A minibinder against a DUF2314 domain from Planctomycetia

The surface this binder covers has an exposed strand near the target's N-terminus, a neighbouring group of acidic loops, and a hydrophobic stretch formed by helices and the C-terminal tail. The target is a DUF2314 domain-containing protein from Planctomycetia, and the binder has 63 residues. All the structures and binding outcomes here are computed, and none has been measured.

Target sequence: MKQLLGVALVIALVGCGKKPVEDKVSYVADDDPGMKAAIEKARTTVSQFTAVLKAPKPTQKGLSVKMAFADGKNTEHMWLSNVTLDGTTFHGIVNNDPEHVKTVKIGDKASIEVKKISDWMYIENKKLVGGYTLRALRDAMPPAERAEMDKSLPFTVD

Starting binder: MSEEDVDYPRFAIDDEGRYAAIPPGVRFPPSEAAAARARRSRHRIRMRVVTDEEGRRLTVLDL

Structure prediction before any mutation:
């Protein structure tokens, strides 16, 4: 009986333990086969992104490229927003919160050669275009977590 | 905030599906999983639930 009361309190803790904190994370390394394929797909299709940059339509939003940032021990791939193209170099503004790389922060200017991007994306009519590394990250999630995250996305992933 | 103001890799959304400004000072601190993977090139998606100054529950995504 006393343990059952403790179990009832644990059930309340389980409700709190489902915790609205709901902090969820998906990590995939560059050497994962699915991630390698995603990066290659992004690189072989980047002309679709550069065409949009040159002649953007009102229905096209969130034009972003992804690049690696390294500080000797840590490497993180992060998105640049406000992207422009100068010759073969993208320029943009860092728009992810670094986890370990200390030499970069949100709002920093950064540049990357077109050939060296890890991804590109934009949203068109509430659908993700490109974003192959996001698709790989989504695919790596347990199905229930993926479905729950998808409810919070303001766009669909085909 | 309207959909036109959304910065798609990093945004907040409330329980009714409406976009909101990310509250000041929201961070994604290192996790133990991220620490274990610190020496590898990695990609990530992070999602965090916070409460803003008005008490609204927001889901913040960092894609």
């Amino acid at each position: 009986m006393k343990q059952l009361l403790g179990v009832a309190l644990v059930i309340a803790l389980v409700g709190c333990g489902k915790k609205p904190v709901e902090d969820k994370v998906s990590y995939v390394a560059d050497d994962d086969p699915g991630m390698k394929a995603a990066i290659e797909k992004a690189r072989t299709t980047v002309s679709q992104f550069t065409a949009v940059l040159k002649a953007p339509k009102p229905t096209q939003k969130g034009l972003s490229v992804k690049m690696a940032f390294a500080d000797g021990k840590n490497t993180e791939h992060m998105w640049l927003s406000n992207v422009t193209l100068d010759g073969t170099t993208f320029h943009g503004i860092v728009n992810n919160d670094p986890e370990h790389v200390k030499t970069v922060k949100i709002g920093d200017k950064a540049s990357i050669e077109v050939k060296k991007i890890s991804d590109w994306m934009y949203i068109e009519n509430k659908k993700l275009v490109g974003g192959y590394t996001l698709r790989a990250l989504r695919d790596a999630m347990p199905p229930a977590e993926r479905a729950e995250m998808d409810k919070s996305l303001p766009f669909t992933v085909d | 905030m309207s959909e036109e103001d959304v910065d798609y890799p990093r945004f907040a959304i409330d329980d009714e599906g409406r976009y909101a400004a990310i509250p000041p000072g929201v961070r994604f601190p290192p996790s133990e999983a991220a620490a274990a993977r610190a020496r590898r090139s990695r990609h990530r998606i992070r999602m965090r639930v916070v409460t803003d100054e008005e008490g609204r529950r927001l889901t913040v995504l960092d894609l």

The binder's third strand pairs with the target strand running from Lys24 to Val28, while its N-terminal loop lies near target Trp79, Asn95 and Pro154. Changes always refer to the binder. Each mutant is built on and compared with the reference, the best design so far, which is at first the starting binder.

The p.Arg44Met mutant is predicted to leave binding about the same. Arg44, in the third strand, lies against target Tyr27, forms salt bridges with Glu76 and Glu99, and hydrogen-bonds to the Asp97 backbone. Methionine gives up those polar links but still touches Tyr27 and both glutamates, suggesting that the charge is dispensable.

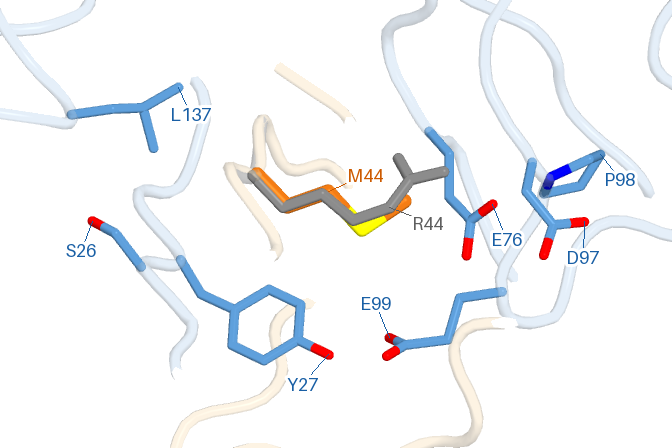
The p.Arg44Met change near target Tyr27, Glu76 and Glu99, with the old side chain gray, the new one orange and target residues blue. Throughout, dashed lines are the polar contacts of just the one model drawn; the text follows the consensus of the predictions, so the two can differ.

For p.Glu3Gln, the predicted effect is neutral. Glu3, in the N-terminal loop, only grazes target Lys126, and glutamine finds no lasting partner. There seems to be little here to lose.

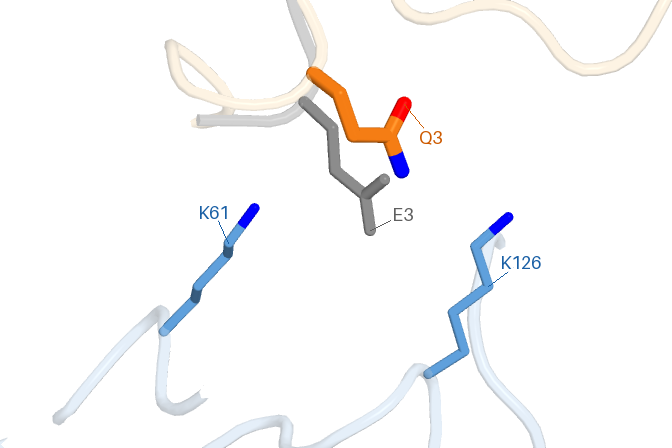
The p.Glu3Gln change with target Lys61 and Lys126.

The p.Arg57Ala change is predicted to be tolerated. Neither arginine nor alanine at this fourth-strand position keeps a hold on the target, which probably explains why so much side chain can go.

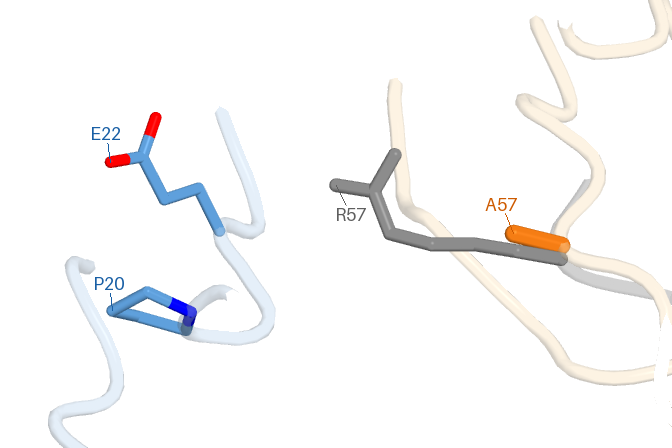
The p.Arg57Ala change with target Pro20 and Glu22.

With p.Arg44Gln + p.Thr59Val, predicted binding hardly moves. Gln44 stays against target Tyr27 and replaces the salt bridges with a hydrogen bond to Glu76. Position 59, in the fourth strand, only brushes target Ser152 as either threonine or valine.

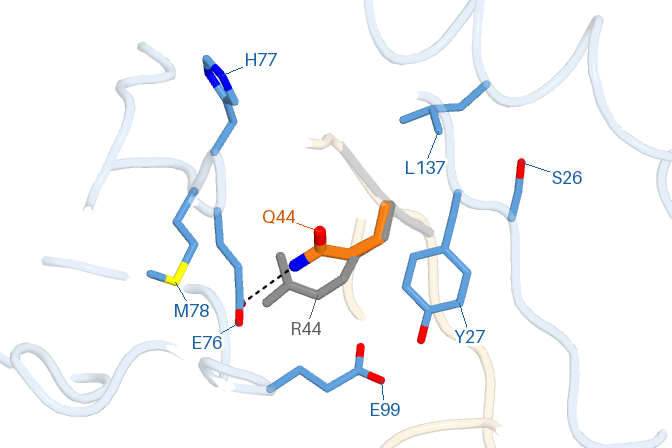
The p.Arg44Gln change with target Tyr27, Glu76 and Glu99.

The charge reversal p.Arg44Glu is predicted to be tolerated. Glutamate sits close to the like charges of target Glu76 and Glu99, which should be unfavorable, but it keeps the Tyr27 contact. That contact, shared by each residue tried here, may matter more than charge.

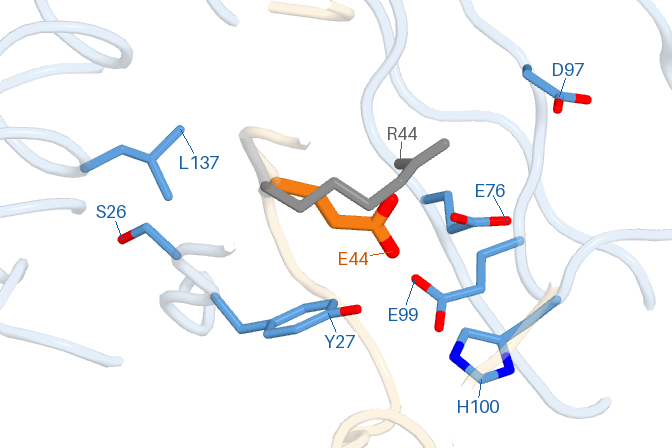
The p.Arg44Glu change with target Tyr27, Glu76 and Glu99.

Predicted binding is essentially unchanged by p.Ala38Leu. Ala38, in the loop after the binder's helix, skims target Lys73 and Asn74, whereas leucine settles against Tyr27 and Glu99. The pose shifts, however, and binder Pro30 loses target Glu99 and His100, so gains and losses may cancel.

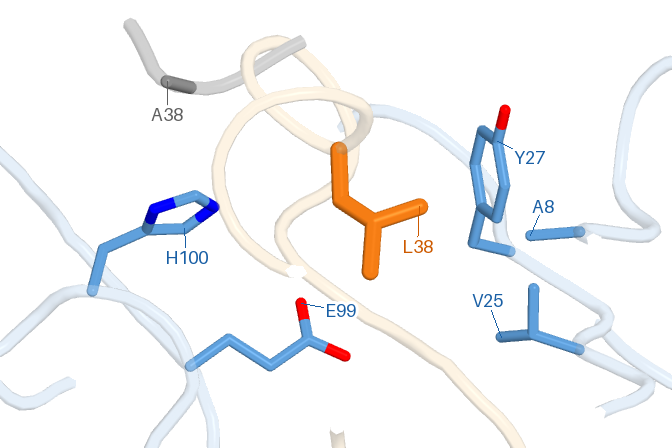
The p.Ala38Leu change with target Tyr27, Glu99 and His100, the old binder laid onto the new pose.

The predicted effect of p.Pro30Ala + p.Ile45Leu is neutral. Shortening loop residue 30 keeps its contact with target Glu99 but drops His100. In the third strand, Leu45 preserves the backbone pairing with target Ser26 and still meets Leu137 and Met149, though no longer Leu134. This hydrophobic patch apparently accepts either isomer.

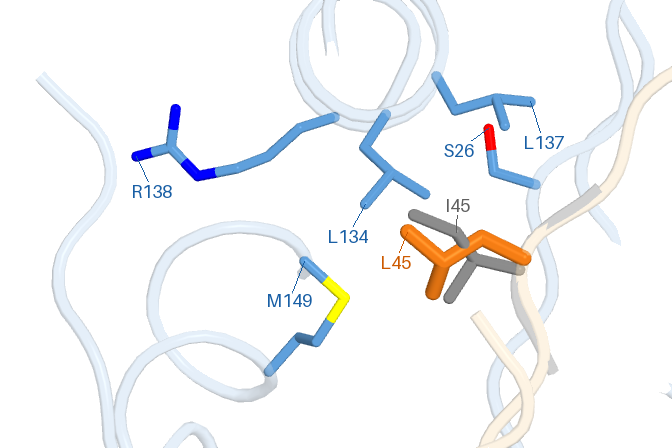
The p.Ile45Leu change with target Ser26, Leu134, Leu137 and Met149.

The p.His43Met mutant is predicted to bind about as well as the reference. His43 reaches from the third strand into a pocket lined by target Met35, Ile39, Lys66, His77, Thr133 and Leu137, and hydrogen-bonds to Asp30 and Lys66. Methionine loses those side-chain bonds but touches the same lining and still pairs with the Val28 backbone. Filling the pocket may be enough. None of the changes up to here is kept.

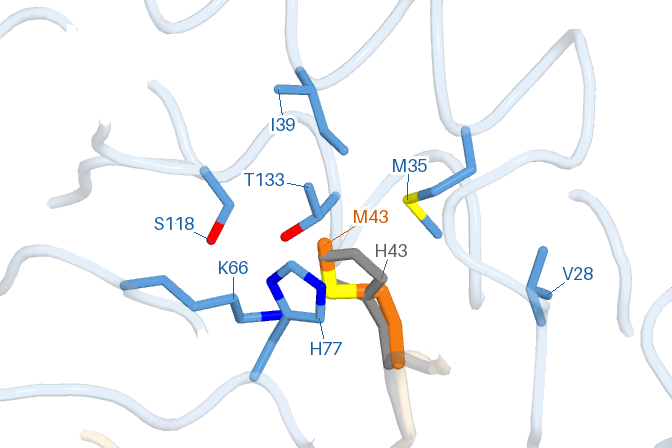
The p.His43Met change among target Met35, Ile39, Lys66, His77 and Thr133.

The p.Arg37Phe change is predicted to strengthen binding. Arg37, on the binder's helix, has no stable partner, whereas phenylalanine lies across target Tyr27, Val28 and Ala29. The ring probably helps by covering exposed strand surface with a fairly rigid, nonpolar group. Binder Arg40 also gains a salt bridge with target Asp31. This mutant becomes the reference.

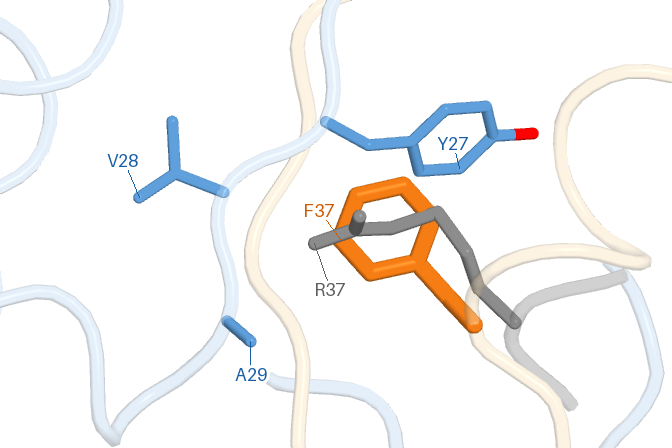
The p.Arg37Phe change with target Tyr27, Val28 and Ala29.

For p.Pro30Arg + p.Ala38Asn, no real difference in binding is predicted. Arg30 keeps proline's contacts with target Glu99 and His100 and adds a hydrogen bond to His100, while Asn38 loses a glancing touch on target Asn74. An exposed hydrogen bond may offer little over one to water.

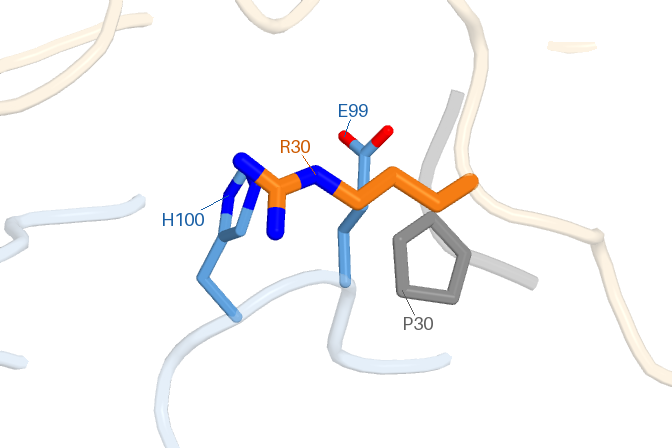
The p.Pro30Arg change with target Glu99 and His100.

At the binder's C-terminus, p.Asp62Asn + p.Leu63Ile is predicted to be tolerated. Asn62 retains the hydrogen bond to target Asn96 and adds one to the Asp97 backbone. Ile63 still meets target Leu134 and Phe155, and its backbone keeps the bond to Trp79 while losing that to Asn96. These conservative changes seem to leave the end anchored much as before.

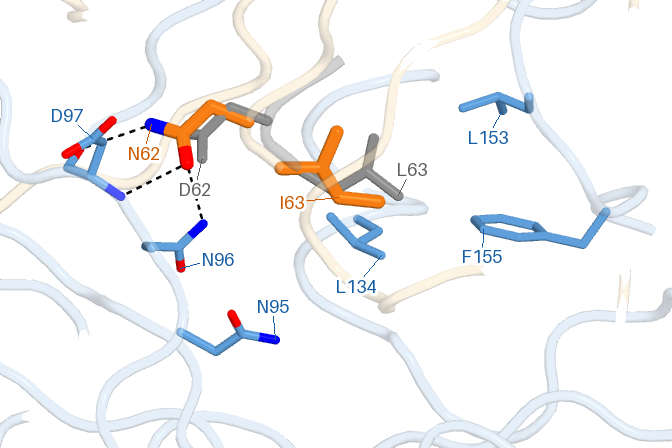
The p.Asp62Asn + p.Leu63Ile changes with target Asn96, Asp97, Leu134 and Phe155.

The p.Phe11Gln + p.Asp62Glu mutant is predicted neither to strengthen nor to weaken binding. In the first strand, glutamine rests on target Pro154 as phenylalanine does, so a ring appears optional. Glu62 still touches target Asn96, but its hydrogen bond moves to the Asp97 backbone. The reference still carries only p.Arg37Phe.

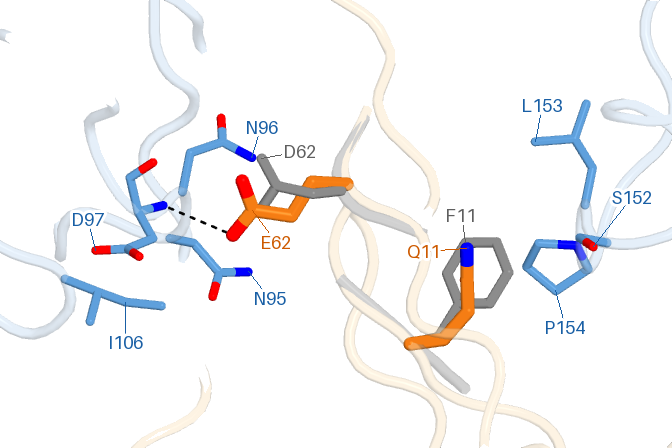
The p.Phe11Gln + p.Asp62Glu changes with target Asn96, Asp97 and Pro154.

The combination p.Arg40Tyr + p.Leu61Pro is predicted to be severely damaging. In the reference, loop residue Arg40 pairs with target Asp31, and Leu61 lightly touches target Met149, Ser152 and Leu153. The mutant cannot be placed reliably on the target, so its contacts are unknown. Tyrosine cannot form the salt bridge, and proline, lacking a backbone NH, could disrupt the fourth strand. Either may be responsible, and both are dropped.

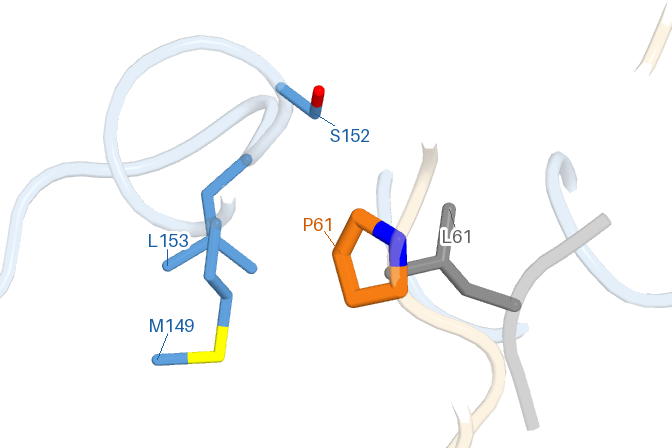
The p.Leu61Pro change with target Met149, Ser152 and Leu153.

With p.Ala34Glu, the predicted effect is negligible. This helix position keeps its contact with target Tyr27, and glutamate adds a hydrogen bond to His100. It also brings a negative charge close to target Glu99, which may offset the benefit, so the change is not kept.

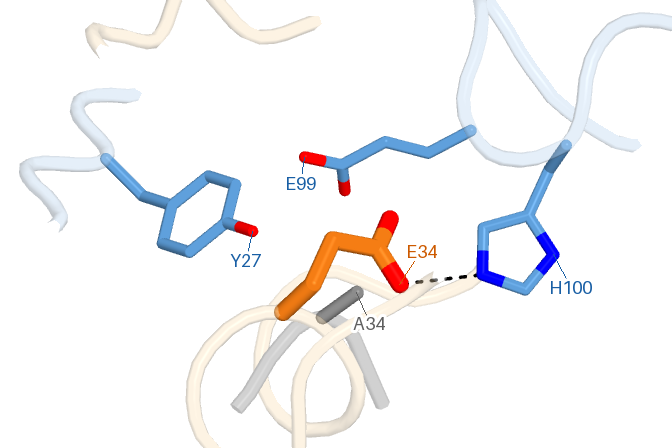
The p.Ala34Glu change with target Tyr27, Glu99 and His100.

The p.Pro9Asn change is predicted to be advantageous. Pro9, in the N-terminal loop, sits against target Trp79 and Asn95. Asparagine keeps both contacts and hydrogen-bonds to Ser64 and Asn95, so a small amide seems to suit this partly polar site. Binder Val6, Phe11 and Tyr19 also gain contacts with target Ser152 or Pro154, perhaps because the loop settles differently. The reference now carries Asn9 and Phe37.

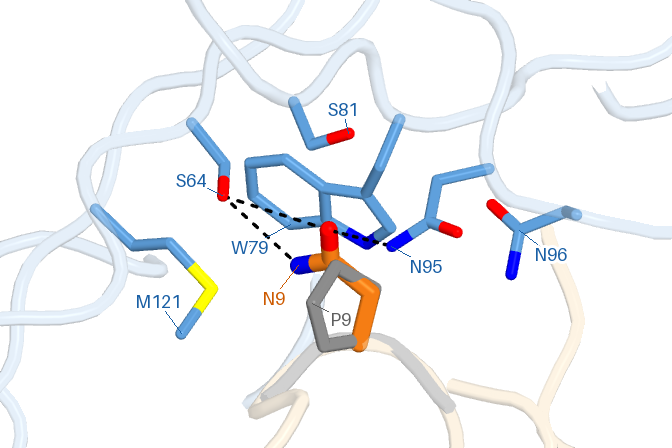
The p.Pro9Asn change with target Ser64, Trp79 and Asn95.

The p.Tyr8Met + p.Ile45Leu mutant is predicted to weaken binding. Tyr8 spans target Lys61, Gly62, Ile123, Pro154 and Phe155. Methionine loses Lys61 and Phe155, and the adjacent binder Asn9 lets go of target Asn95. Leu45 keeps isoleucine's contacts and was tolerated in an earlier pairing, so losing the ring is the likelier cause, though that change is not isolated. Neither is kept.

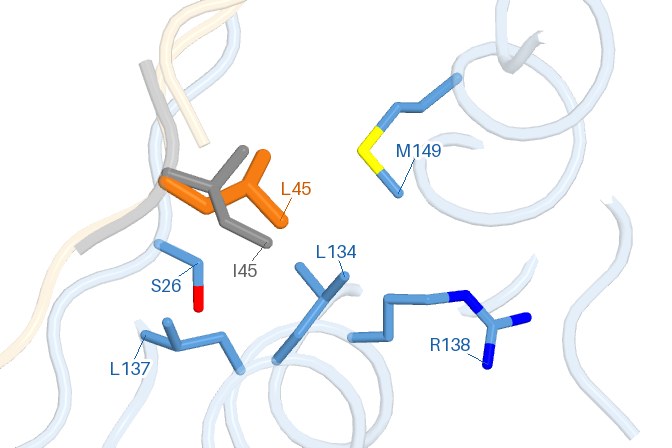
The p.Ile45Leu change with target Leu134, Leu137 and Met149.

For p.Tyr19Asp + p.Met47Asp, the predicted effect is strongly negative. Tyr19, in the second strand, lies against target Pro154 and hydrogen-bonds to the backbone of Ser152 and Leu153. Aspartate loses all of this. Asp47 keeps the strand pairing with target Lys24 and adds a bond to its backbone. The lost tyrosine contacts offer one explanation, but aspartate also suits strands poorly, and either change could unsettle the binder's sheet. The reference stays as it is.

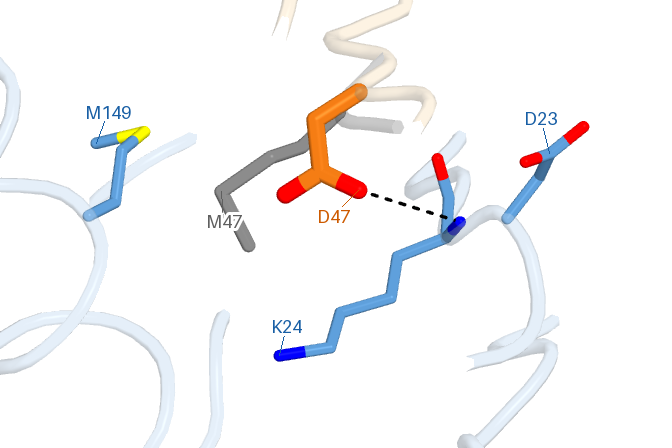
The p.Met47Asp change with target Asp23, Lys24 and Met149.

The p.Ser41Ala change is predicted to weaken binding. Ser41, just before the third strand, hydrogen-bonds through its hydroxyl to target Asp30 and His77. Alanine keeps the backbone bond to Asp30 and still touches Asp30 and Thr75, which points to the missing hydroxyl as the cause. Serine stays.

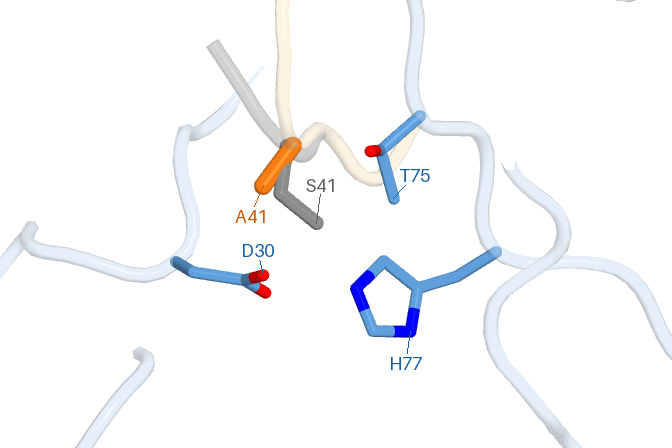
The p.Ser41Ala change with target Asp30, Thr75 and His77.

Together, p.Ala34Ser + p.Arg44His are predicted to strengthen binding. Ser34 stays against target Tyr27 and hydrogen-bonds to His100, as glutamate did, but without placing a charge beside Glu99. His44 also keeps Tyr27, trades the salt bridge with Glu76 for a hydrogen bond, and loses the bond to the Asp97 backbone. Binder Arg46 gains a salt bridge with target Glu99. Neither change is tested alone, so the credit belongs to the pair, which enters the reference.

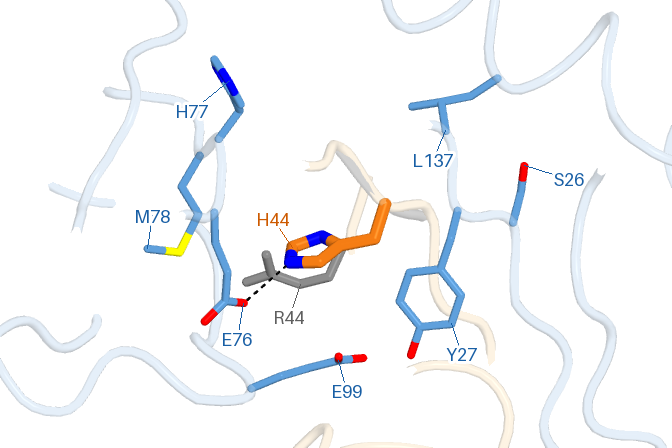
The p.Arg44His change with target Tyr27, Glu76 and Glu99.

The best design overall is therefore p.Pro9Asn + p.Ala34Ser + p.Arg37Phe + p.Arg44His. It is predicted to bind far better than the starting binder, and its interface is modelled with confidence.

Final binder: MSEEDVDYNRFAIDDEGRYAAIPPGVRFPPSEASAAFARRSRHHIRMRVVTDEEGRRLTVLDL

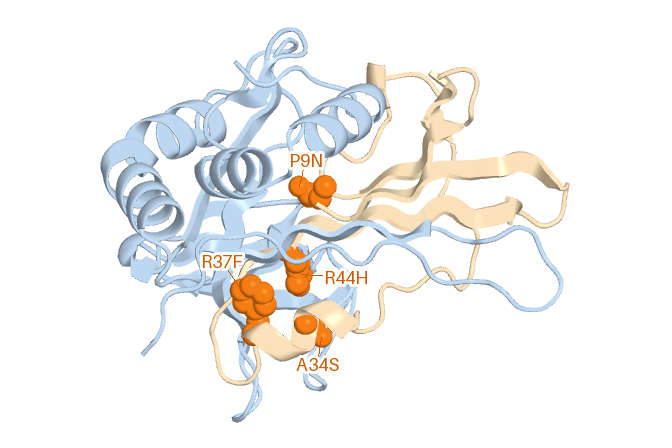
The whole final complex, with the target pale blue, the binder pale orange and the side chains that differ from the start as orange spheres.

The predictions favor a binder that pairs its backbone with the target's exposed strand through positions 43, 45 and 47. Position 43 can fill its pocket with histidine or methionine, and 45 can meet the hydrophobic helices with isoleucine or leucine. Around that core, they favor phenylalanine at 37 over target Tyr27 to Ala29, a serine hydroxyl at 41 for target Asp30 and His77, and asparagine at 9 for target Ser64 and Asn95. Serine at 34 and histidine at 44 are favored as a pair, although 44 accepts varied chemistry and needs no positive charge.

Tyrosines at 8 and 19 look worth keeping against the target's C-terminal tail, though the evidence comes from double mutants. The predictions argue against removing the hydroxyl at 41, placing aspartates at both 19 and 47, and combining tyrosine at 40 with proline in the strand at 61. The changes tried at peripheral positions such as 3, 38 and 57 bring no predicted gain.